# Side-chain changes in a minibinder against a Methanobrevibacter HNH endonuclease

The starting design is a 67-residue, four-helix minibinder modelled against an HNH endonuclease from Methanobrevibacter sp., or possibly one domain of it. All structures and effects described here come from computational prediction, not from binding measurements.

Target sequence: MKQSEIQQRKQALQNGNGFCPICHKPLTQVQGAHRIANKEMWRKKYGSWVIDSPVNMVIVDSLSCNNSVDVGSSYGKHLEIIADILISEYERMWGTVGIGYLADKLKAKYKELEK

Starting binder: MNREDLVEIVANKLIERVKEYGVPNPEDVARELAERLVDAFMNASSPEEAGERREEAIDEILDKFFQ

Predicted structure:
Amino acid sequence: MKQSEIQQRKQALQNGNGFCPICHKPLTQVQGAHRIANKEMWRKKYGSWVIDSPVNMVIVDSLSCNNSVDVGSSYGKHLEIIADILISEYERMWGTVGIGYLADKLKAKYKELEK
Amino acid sequence: MNREDLVEIVANKLIERVKEYGVPNPEDVARELAERLVDAFMNASSPEEAGERREEAIDEILDKFFQ
Repeated sequence: MKQSEIQQRKQALQNGNGFCPICHKPLTQVQGAHRIANKEMWRKKYGSWVIDSPVNMVIVDSLSCNNSVDVGSSYGKHLEIIADILISEYERMWGTVGIGYLADKLKAKYKELEK
Repeated sequence: MNREDLVEIVANKLIERVKEYGVPNPEDVARELAERLVDAFMNASSPEEAGERREEAIDEILDKFFQ
């Protein structure tokens, strides 16, 4: 298993609550399932940072549950996942303050204009 | 991948979060933020590179809305 996938799995597990989101049972195994499949074609199309994102991985309890995660080639589902990844990664790097910071600045600016 | 499709999806995902902060014109704010995030993704070699300019991006949004 590649080092990047080990880290992805660790973070995806930490993002969960100890239950498989497919079968809803407590995890007895840690199986990482990619939502957008870990294939070279998708890695070339979207970039490695999308495929390797912890948001693109779901921790499931079995191989059967694993098979239910992959969204195939659905353009719409890929865009939803990429949007989730983009928001999660940028909020993580920009901090949870990013949107809140903008909101505070806008409120202050509008209050200034009301004078 | 179509930029406008991704921007629309990101904006829709952001709008309820933006409304929670009580900003005026939350639909316009959400869309402007989505455009900046998507463009940063498309123009950067990594999310870390895009994130380094977060305060500058926010200030640019503010300047646009108060021109």

The binder lies against a helical, largely hydrophobic surface. Its helix 1 follows the target from Y75 to E91, with binder K13 and R17 forming salt bridges. Helices 2 and 3 cover target W49, L86, Y90 and W94, while helix 4 and nearby loops meet the stretch from target G98 to L113. All mutations are in the binder, and each trial starts from the running best.

## Trial 1: D5M/R54D/I61F

D5M/R54D/I61F is predicted to weaken binding. M5 trades a hydrogen bond to target Y75 for packing, D54 gives up arginine's bond to the backbone of target M93, and F61 loses contact with target L102. Their separate effects are unresolved, and the starting design remains the running best.

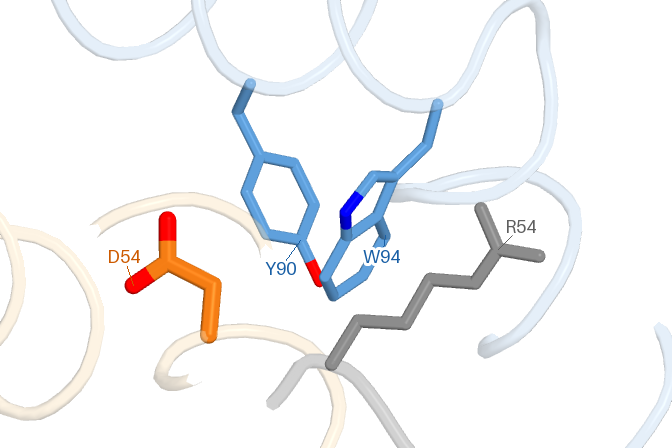
R54D near target Y90 and W94, with the old binder overlaid on the new pose, the old side chain gray, the new one orange and target residues blue. The close-ups each come from a single predicted structure, whose polar contacts are dashed; some don't hold up in repeat predictions, and the text doesn't count them.

## Trial 2: N2S/K13H/R54T

N2S/K13H/R54T gives a far poorer predicted binder, which the model cannot place reliably. Histidine is shorter than lysine and mostly neutral, so it may fail to replace the salt bridges from K13 to target E80 and D84, although either accompanying mutation could contribute.

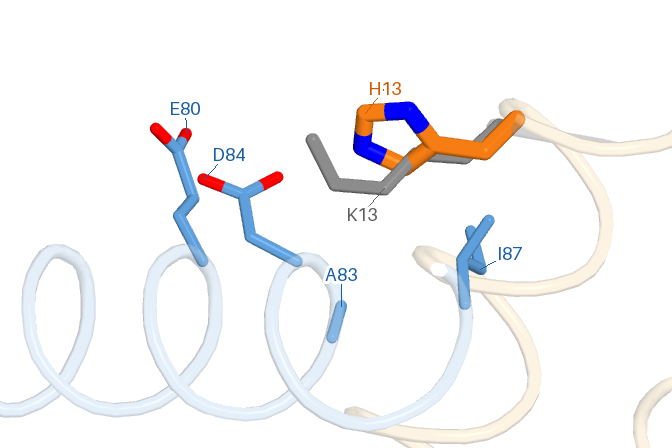
K13H with target E80, A83, D84 and I87.

## Trial 3: N2S

N2S alone leaves predicted binding essentially unchanged and is not retained. Residue 2 bonds to target Y75 through its backbone, which serine does equally well. This points to K13H or R54T as the likelier cause of the previous result.

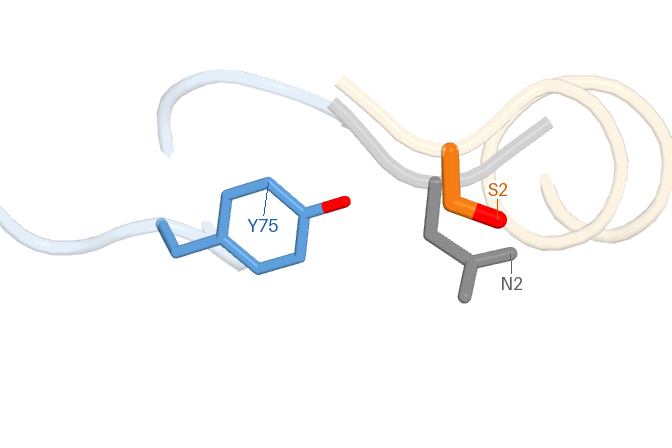
N2S beside target Y75.

## Trial 4: F41Y

F41Y is expected to enhance affinity. The ring in helix 2 still packs against target W49, V50 and L86, and now also meets I82 and forms a hydrogen bond to the backbone of target Y46. The added hydroxyl probably helps by finding a polar partner without sacrificing aromatic packing. This design becomes the running best.

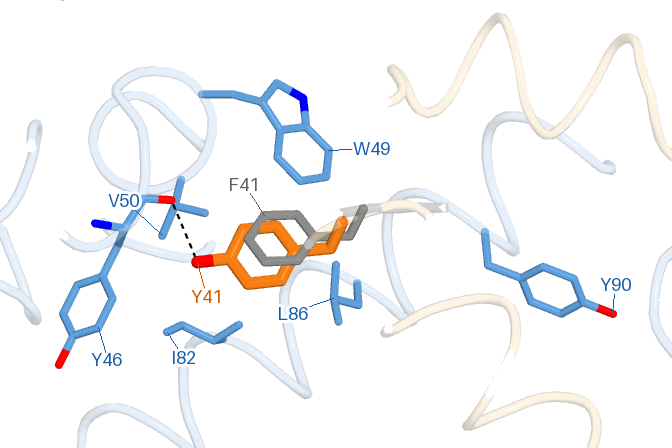
F41Y among target Y46, W49, V50, I82, L86 and Y90.

## Trial 5: L6W

With L6W, the modelled interface deteriorates sharply and no dependable pose emerges. Leucine in helix 1 fits against target L79, I82 and A83, where the much larger indole probably lacks room. Leucine stays.

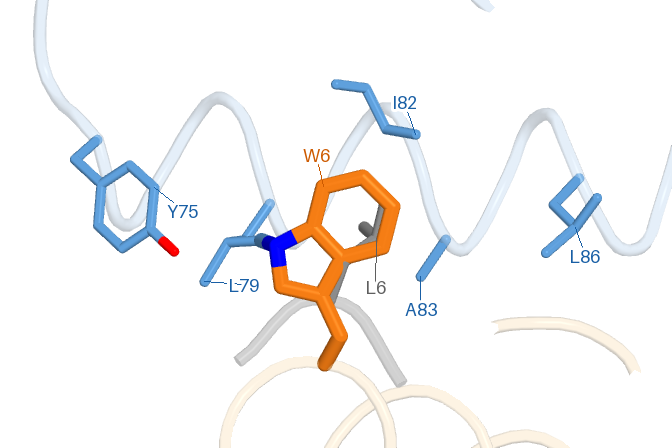
L6W with target Y75, L79, I82, A83 and L86.

## Trial 6: K13Q

K13Q is predicted to weaken binding greatly. Glutamine still touches target I87 but loses the contact with A83 and the salt bridges to E80 and D84. This acidic patch appears to need a long, positively charged partner, and lysine is kept.

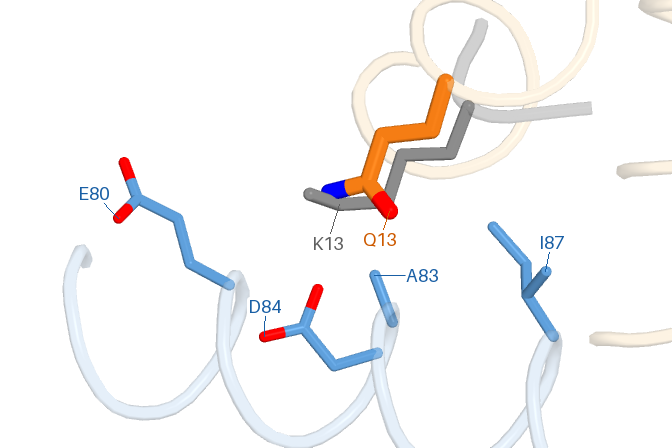
K13Q facing target E80, A83, D84 and I87.

## Trial 7: S45K

S45K has no clear effect on predicted affinity. Neither side chain makes a lasting target contact from this binder loop, so the new charge has no evident partner. The running best is unchanged.

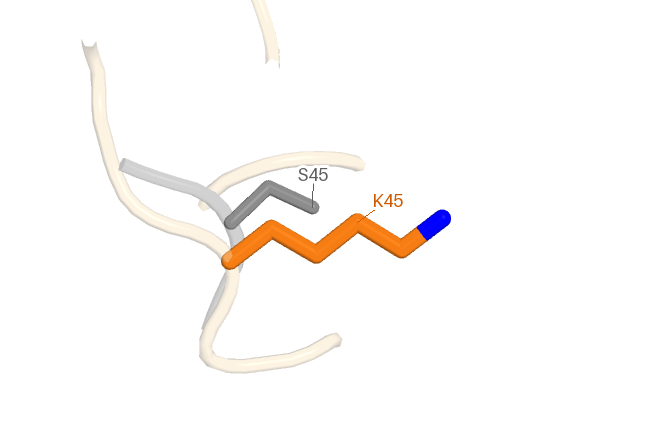
S45K, with no target residue near enough to draw.

## Trial 8: M1F

M1F yields a poorer predicted binder and is dropped. Phenylalanine keeps the contacts of the terminal methionine with target Y46 and L79 and adds Y75, so the contacts do not explain the decline.

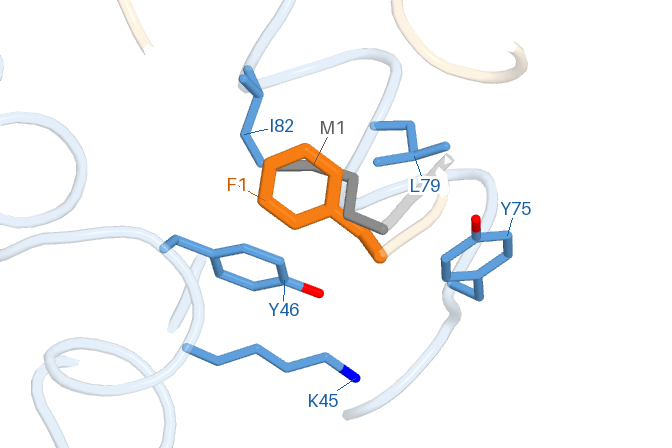
M1F near target Y46, Y75, L79 and I82.

## Trial 9: P47G

The modelled interface is about as good with P47G as without it. Proline in helix 3 rests on target W49 and E89, whereas glycine only grazes W49. That packing seems to contribute little here, and the mutation is not carried forward.

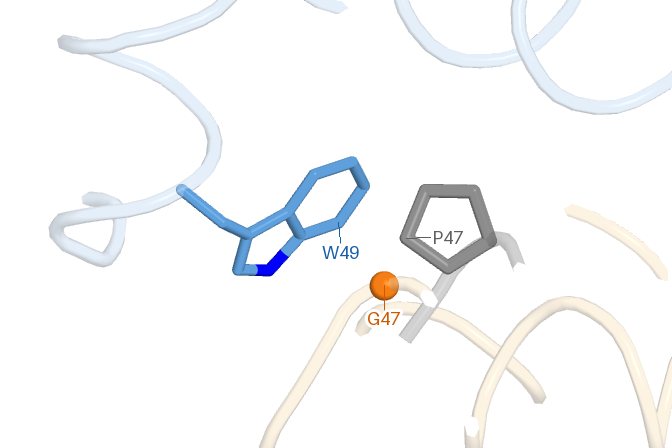
P47G beside target W49, with the old binder overlaid on the new pose.

## Trial 10: K13E/R17I/L33N

K13E/R17I/L33N is expected to reduce affinity severely, leaving the binder's placement uncertain. In the previous pose, E13 would face the like charges of target E80 and D84, I17 could not form a salt bridge with target E91, and N33 would put a polar group against target I99 and L102. Any of these could be responsible, and none is retained.

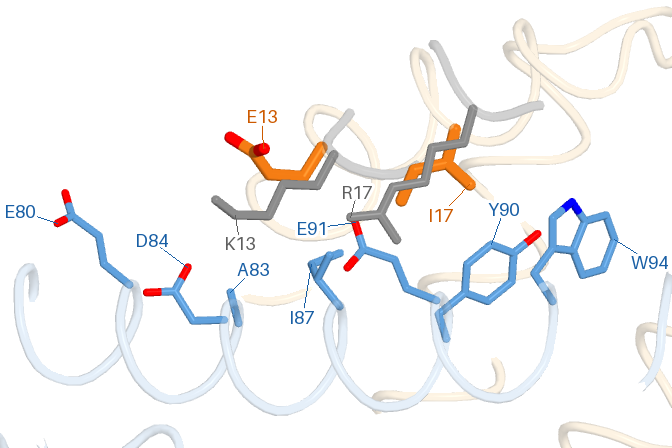
K13E/R17I with target E80, D84, I87, Y90, E91 and W94.

## Trial 11: P24V

P24V is predicted to strengthen binding and enters the running best. Both loop residues pack on target Y110, so the local contact does not explain the gain. Removing proline may let the binder settle differently: its L6 and V10 now reach target L86, although its Y41 loses the hydrogen bond to target Y46.

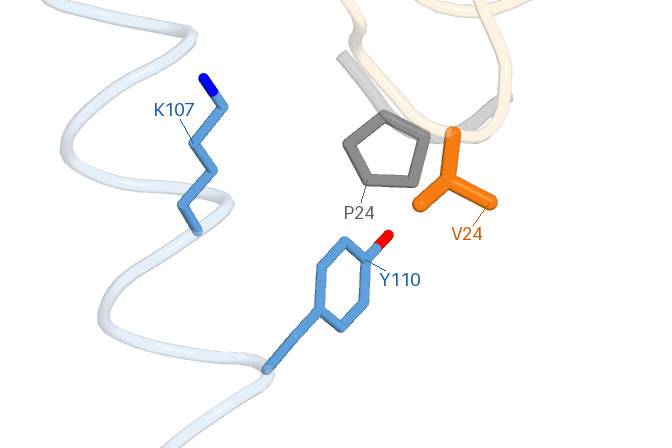
P24V near target K107 and Y110.

## Trial 12: V23T

The modelled interface deteriorates with V23T, and valine stays. Threonine preserves the loop's contact with target A103, but the pose shifts and binder L6 and V10 leave target L86. The cost may lie in that rearrangement.

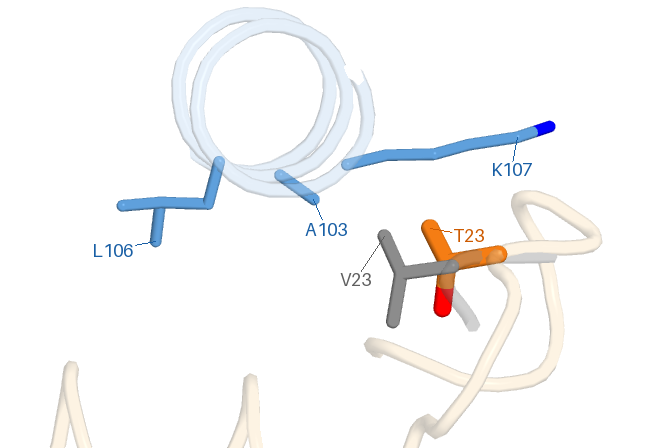
V23T with target A103, L106 and K107.

## Trial 13: L14F/P47V/R54K

L14F/P47V/R54K is expected to reduce affinity and is set aside. F14 adds target I99 to its contacts with I87 and Y90, V47 moves from target W49 to M93, and K54 loses the bond to the target M93 backbone. Binder L33 and L37 also lose packing on target I99 and W94, respectively, suggesting that new contacts displace existing ones.

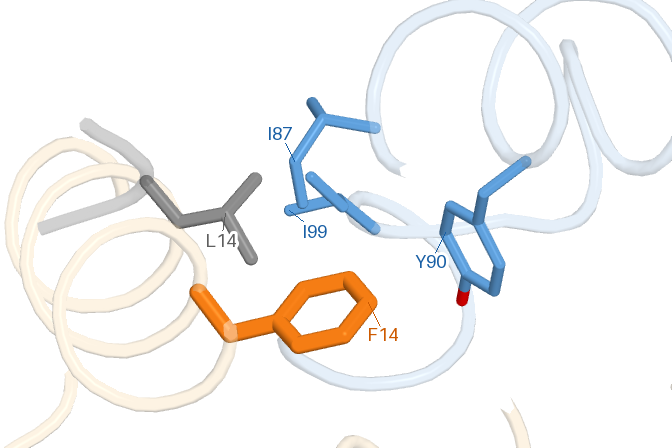
L14F against target I87, Y90 and I99.

## Trial 14: V23T/N25L/A50L

V23T/N25L/A50L produces a better predicted binder and the new running best. N25 and A50 scarcely reached the target, whereas L25 packs on target L102 and L106, and L50 on target W49 and E89. T23 now spans target A103, L106 and K107. Since V23T alone was unfavorable, one or both leucines probably supply the gain, perhaps by covering exposed nonpolar surface.

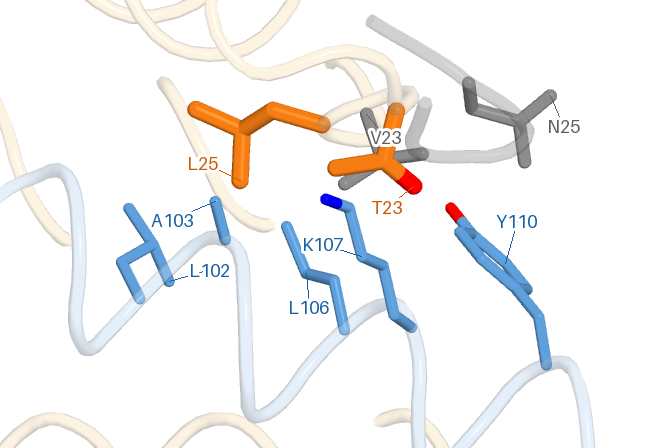
V23T/N25L with target L102, A103, L106, K107 and Y110.

## Trial 15: Y21N/L25E/R54Q

Predicted binding weakens markedly with Y21N/L25E/R54Q. Tyrosine at the end of helix 1 covered target I99, G100 and A103, but asparagine holds no stable contact. E25 leaves target L102 and L106, Q54 moves from target Y90 and W94 to M93, and the pose shifts. Lost hydrophobic packing is a plausible cause, and the running best stands.

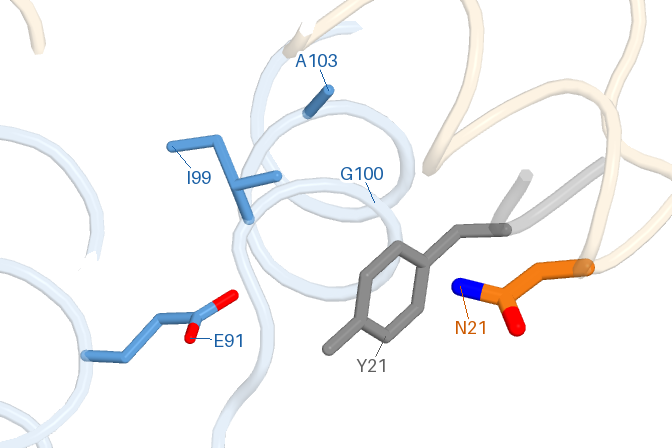
Y21N near target E91, I99, G100 and A103.

## Trial 16: T23R/S46D/E55I

T23R/S46D/E55I makes a poorer predicted binder and is discarded. R23 loses target L106 and brings a positive charge close to target K107, so repulsion may contribute. Binder D46 loses serine's marginal touch on target W49, while I55 keeps target Y101 and exchanges V97 for W94.

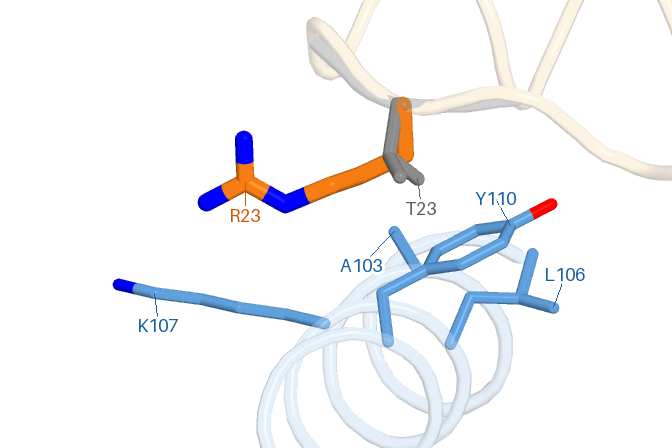
T23R beside target A103, L106, K107 and Y110.

## Trial 17: N2S

On the current running best, N2S again leaves predicted affinity about level and is not adopted. The backbone hydrogen bond to target Y75 persists, consistent with a contact that depends little on the side chain.

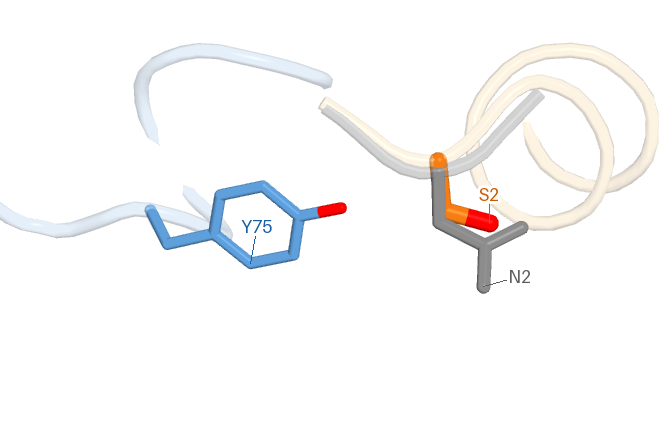
N2S next to target Y75.

## Trial 18: L6V/I9R/L62F

L6V/I9R/L62F is predicted to weaken binding substantially. R9 gains a salt bridge to target E80 and a bond to the target G76 backbone, and F62 adds target L106 to L102 and K105. However, V6 only brushes the surface that leucine covered, and binder Y41 loses its bond to target Y46 and its packing on V50. Poor filling at position 6 may outweigh the gains, though it is not tested alone. The set is dropped.

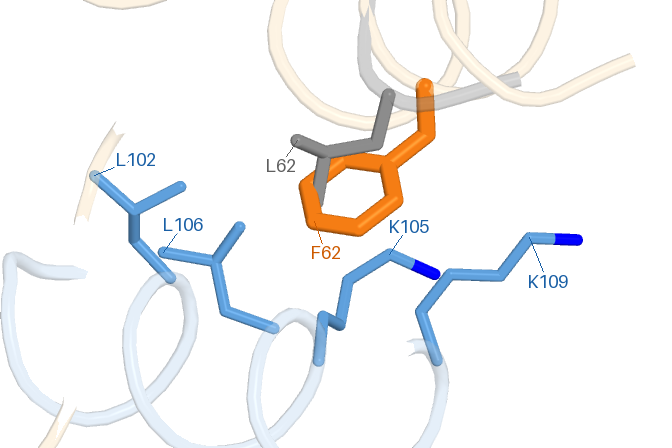
L62F with target L102, K105, L106 and K109.

## Trial 19: I9V/P26L/R53L

The modelled interface improves with I9V/P26L/R53L, and all three are kept. V9 stays on target E80 and exchanges L79 for A83. R53 only skimmed target W94, whereas L53 packs on target Y90 and bonds to it through its own backbone. Position 26 remains peripheral, near target Y110. The Y90 contact is a plausible benefit, but no mutation is isolated.

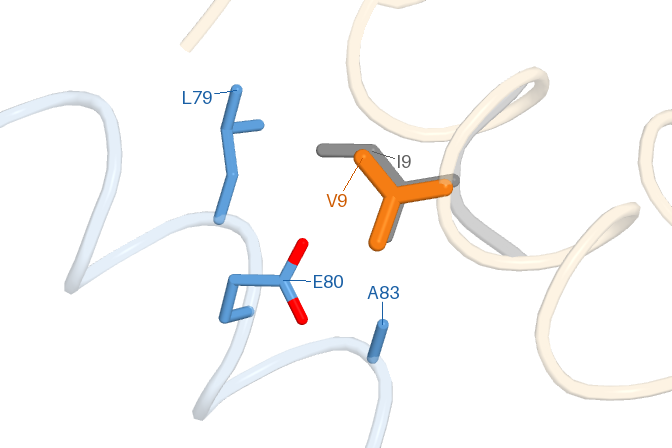
I9V near target L79, E80 and A83.

## Final design

The best design overall carries I9V/V23T/P24V/N25L/P26L/F41Y/A50L/R53L. It is a far better predicted binder than the starting design, and its interface is modelled with confidence.

Final binder: MNREDLVEVVANKLIERVKEYGTVLLEDVARELAERLVDAYMNASSPEELGELREEAIDEILDKFFQ

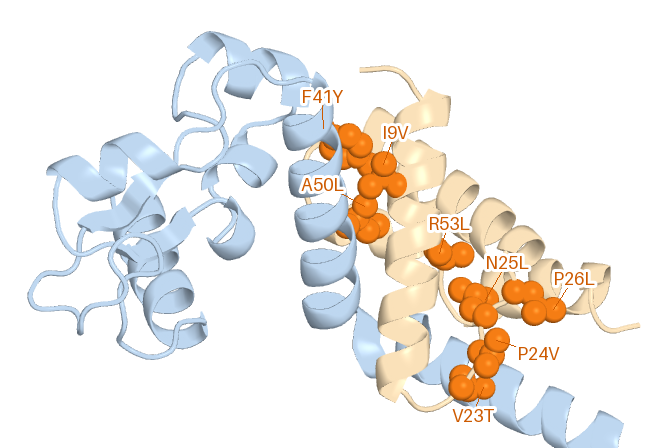
The final complex, with the target pale blue, the binder pale orange and side chains that differ from the start as orange spheres.

## What the target wants from a binder

The predictions favor well-fitted hydrophobic side chains flanked by complementary charges. Single mutations support lysine at binder position 13 for target E80 and D84, leucine at 6 for target L79, I82 and A83, and tyrosine at 41 for the patch around target W49. They also favor methionine over phenylalanine at 1 and valine over proline at 24.

Combined mutations suggest, less directly, keeping binder R17 opposite target E91 and binder Y21 over target I99 to A103. They also support leucines at 25, 50 and 53 to cover target L106, E89 and Y90. Binder I58, L62 and F66 provide nonpolar packing along target Y101 to L113, though their individual importance is untested. Positions 2, 45 and 47 tolerate the substitutions tried.

The models argue against removing the positive charge at 13 or putting a bulky ring at 6. More tentatively, they disfavor shrinking residue 6, placing arginine beside target K107, and introducing short polar or acidic side chains at 21, 25 or 33. Extra contacts alone do not ensure a better predicted binder.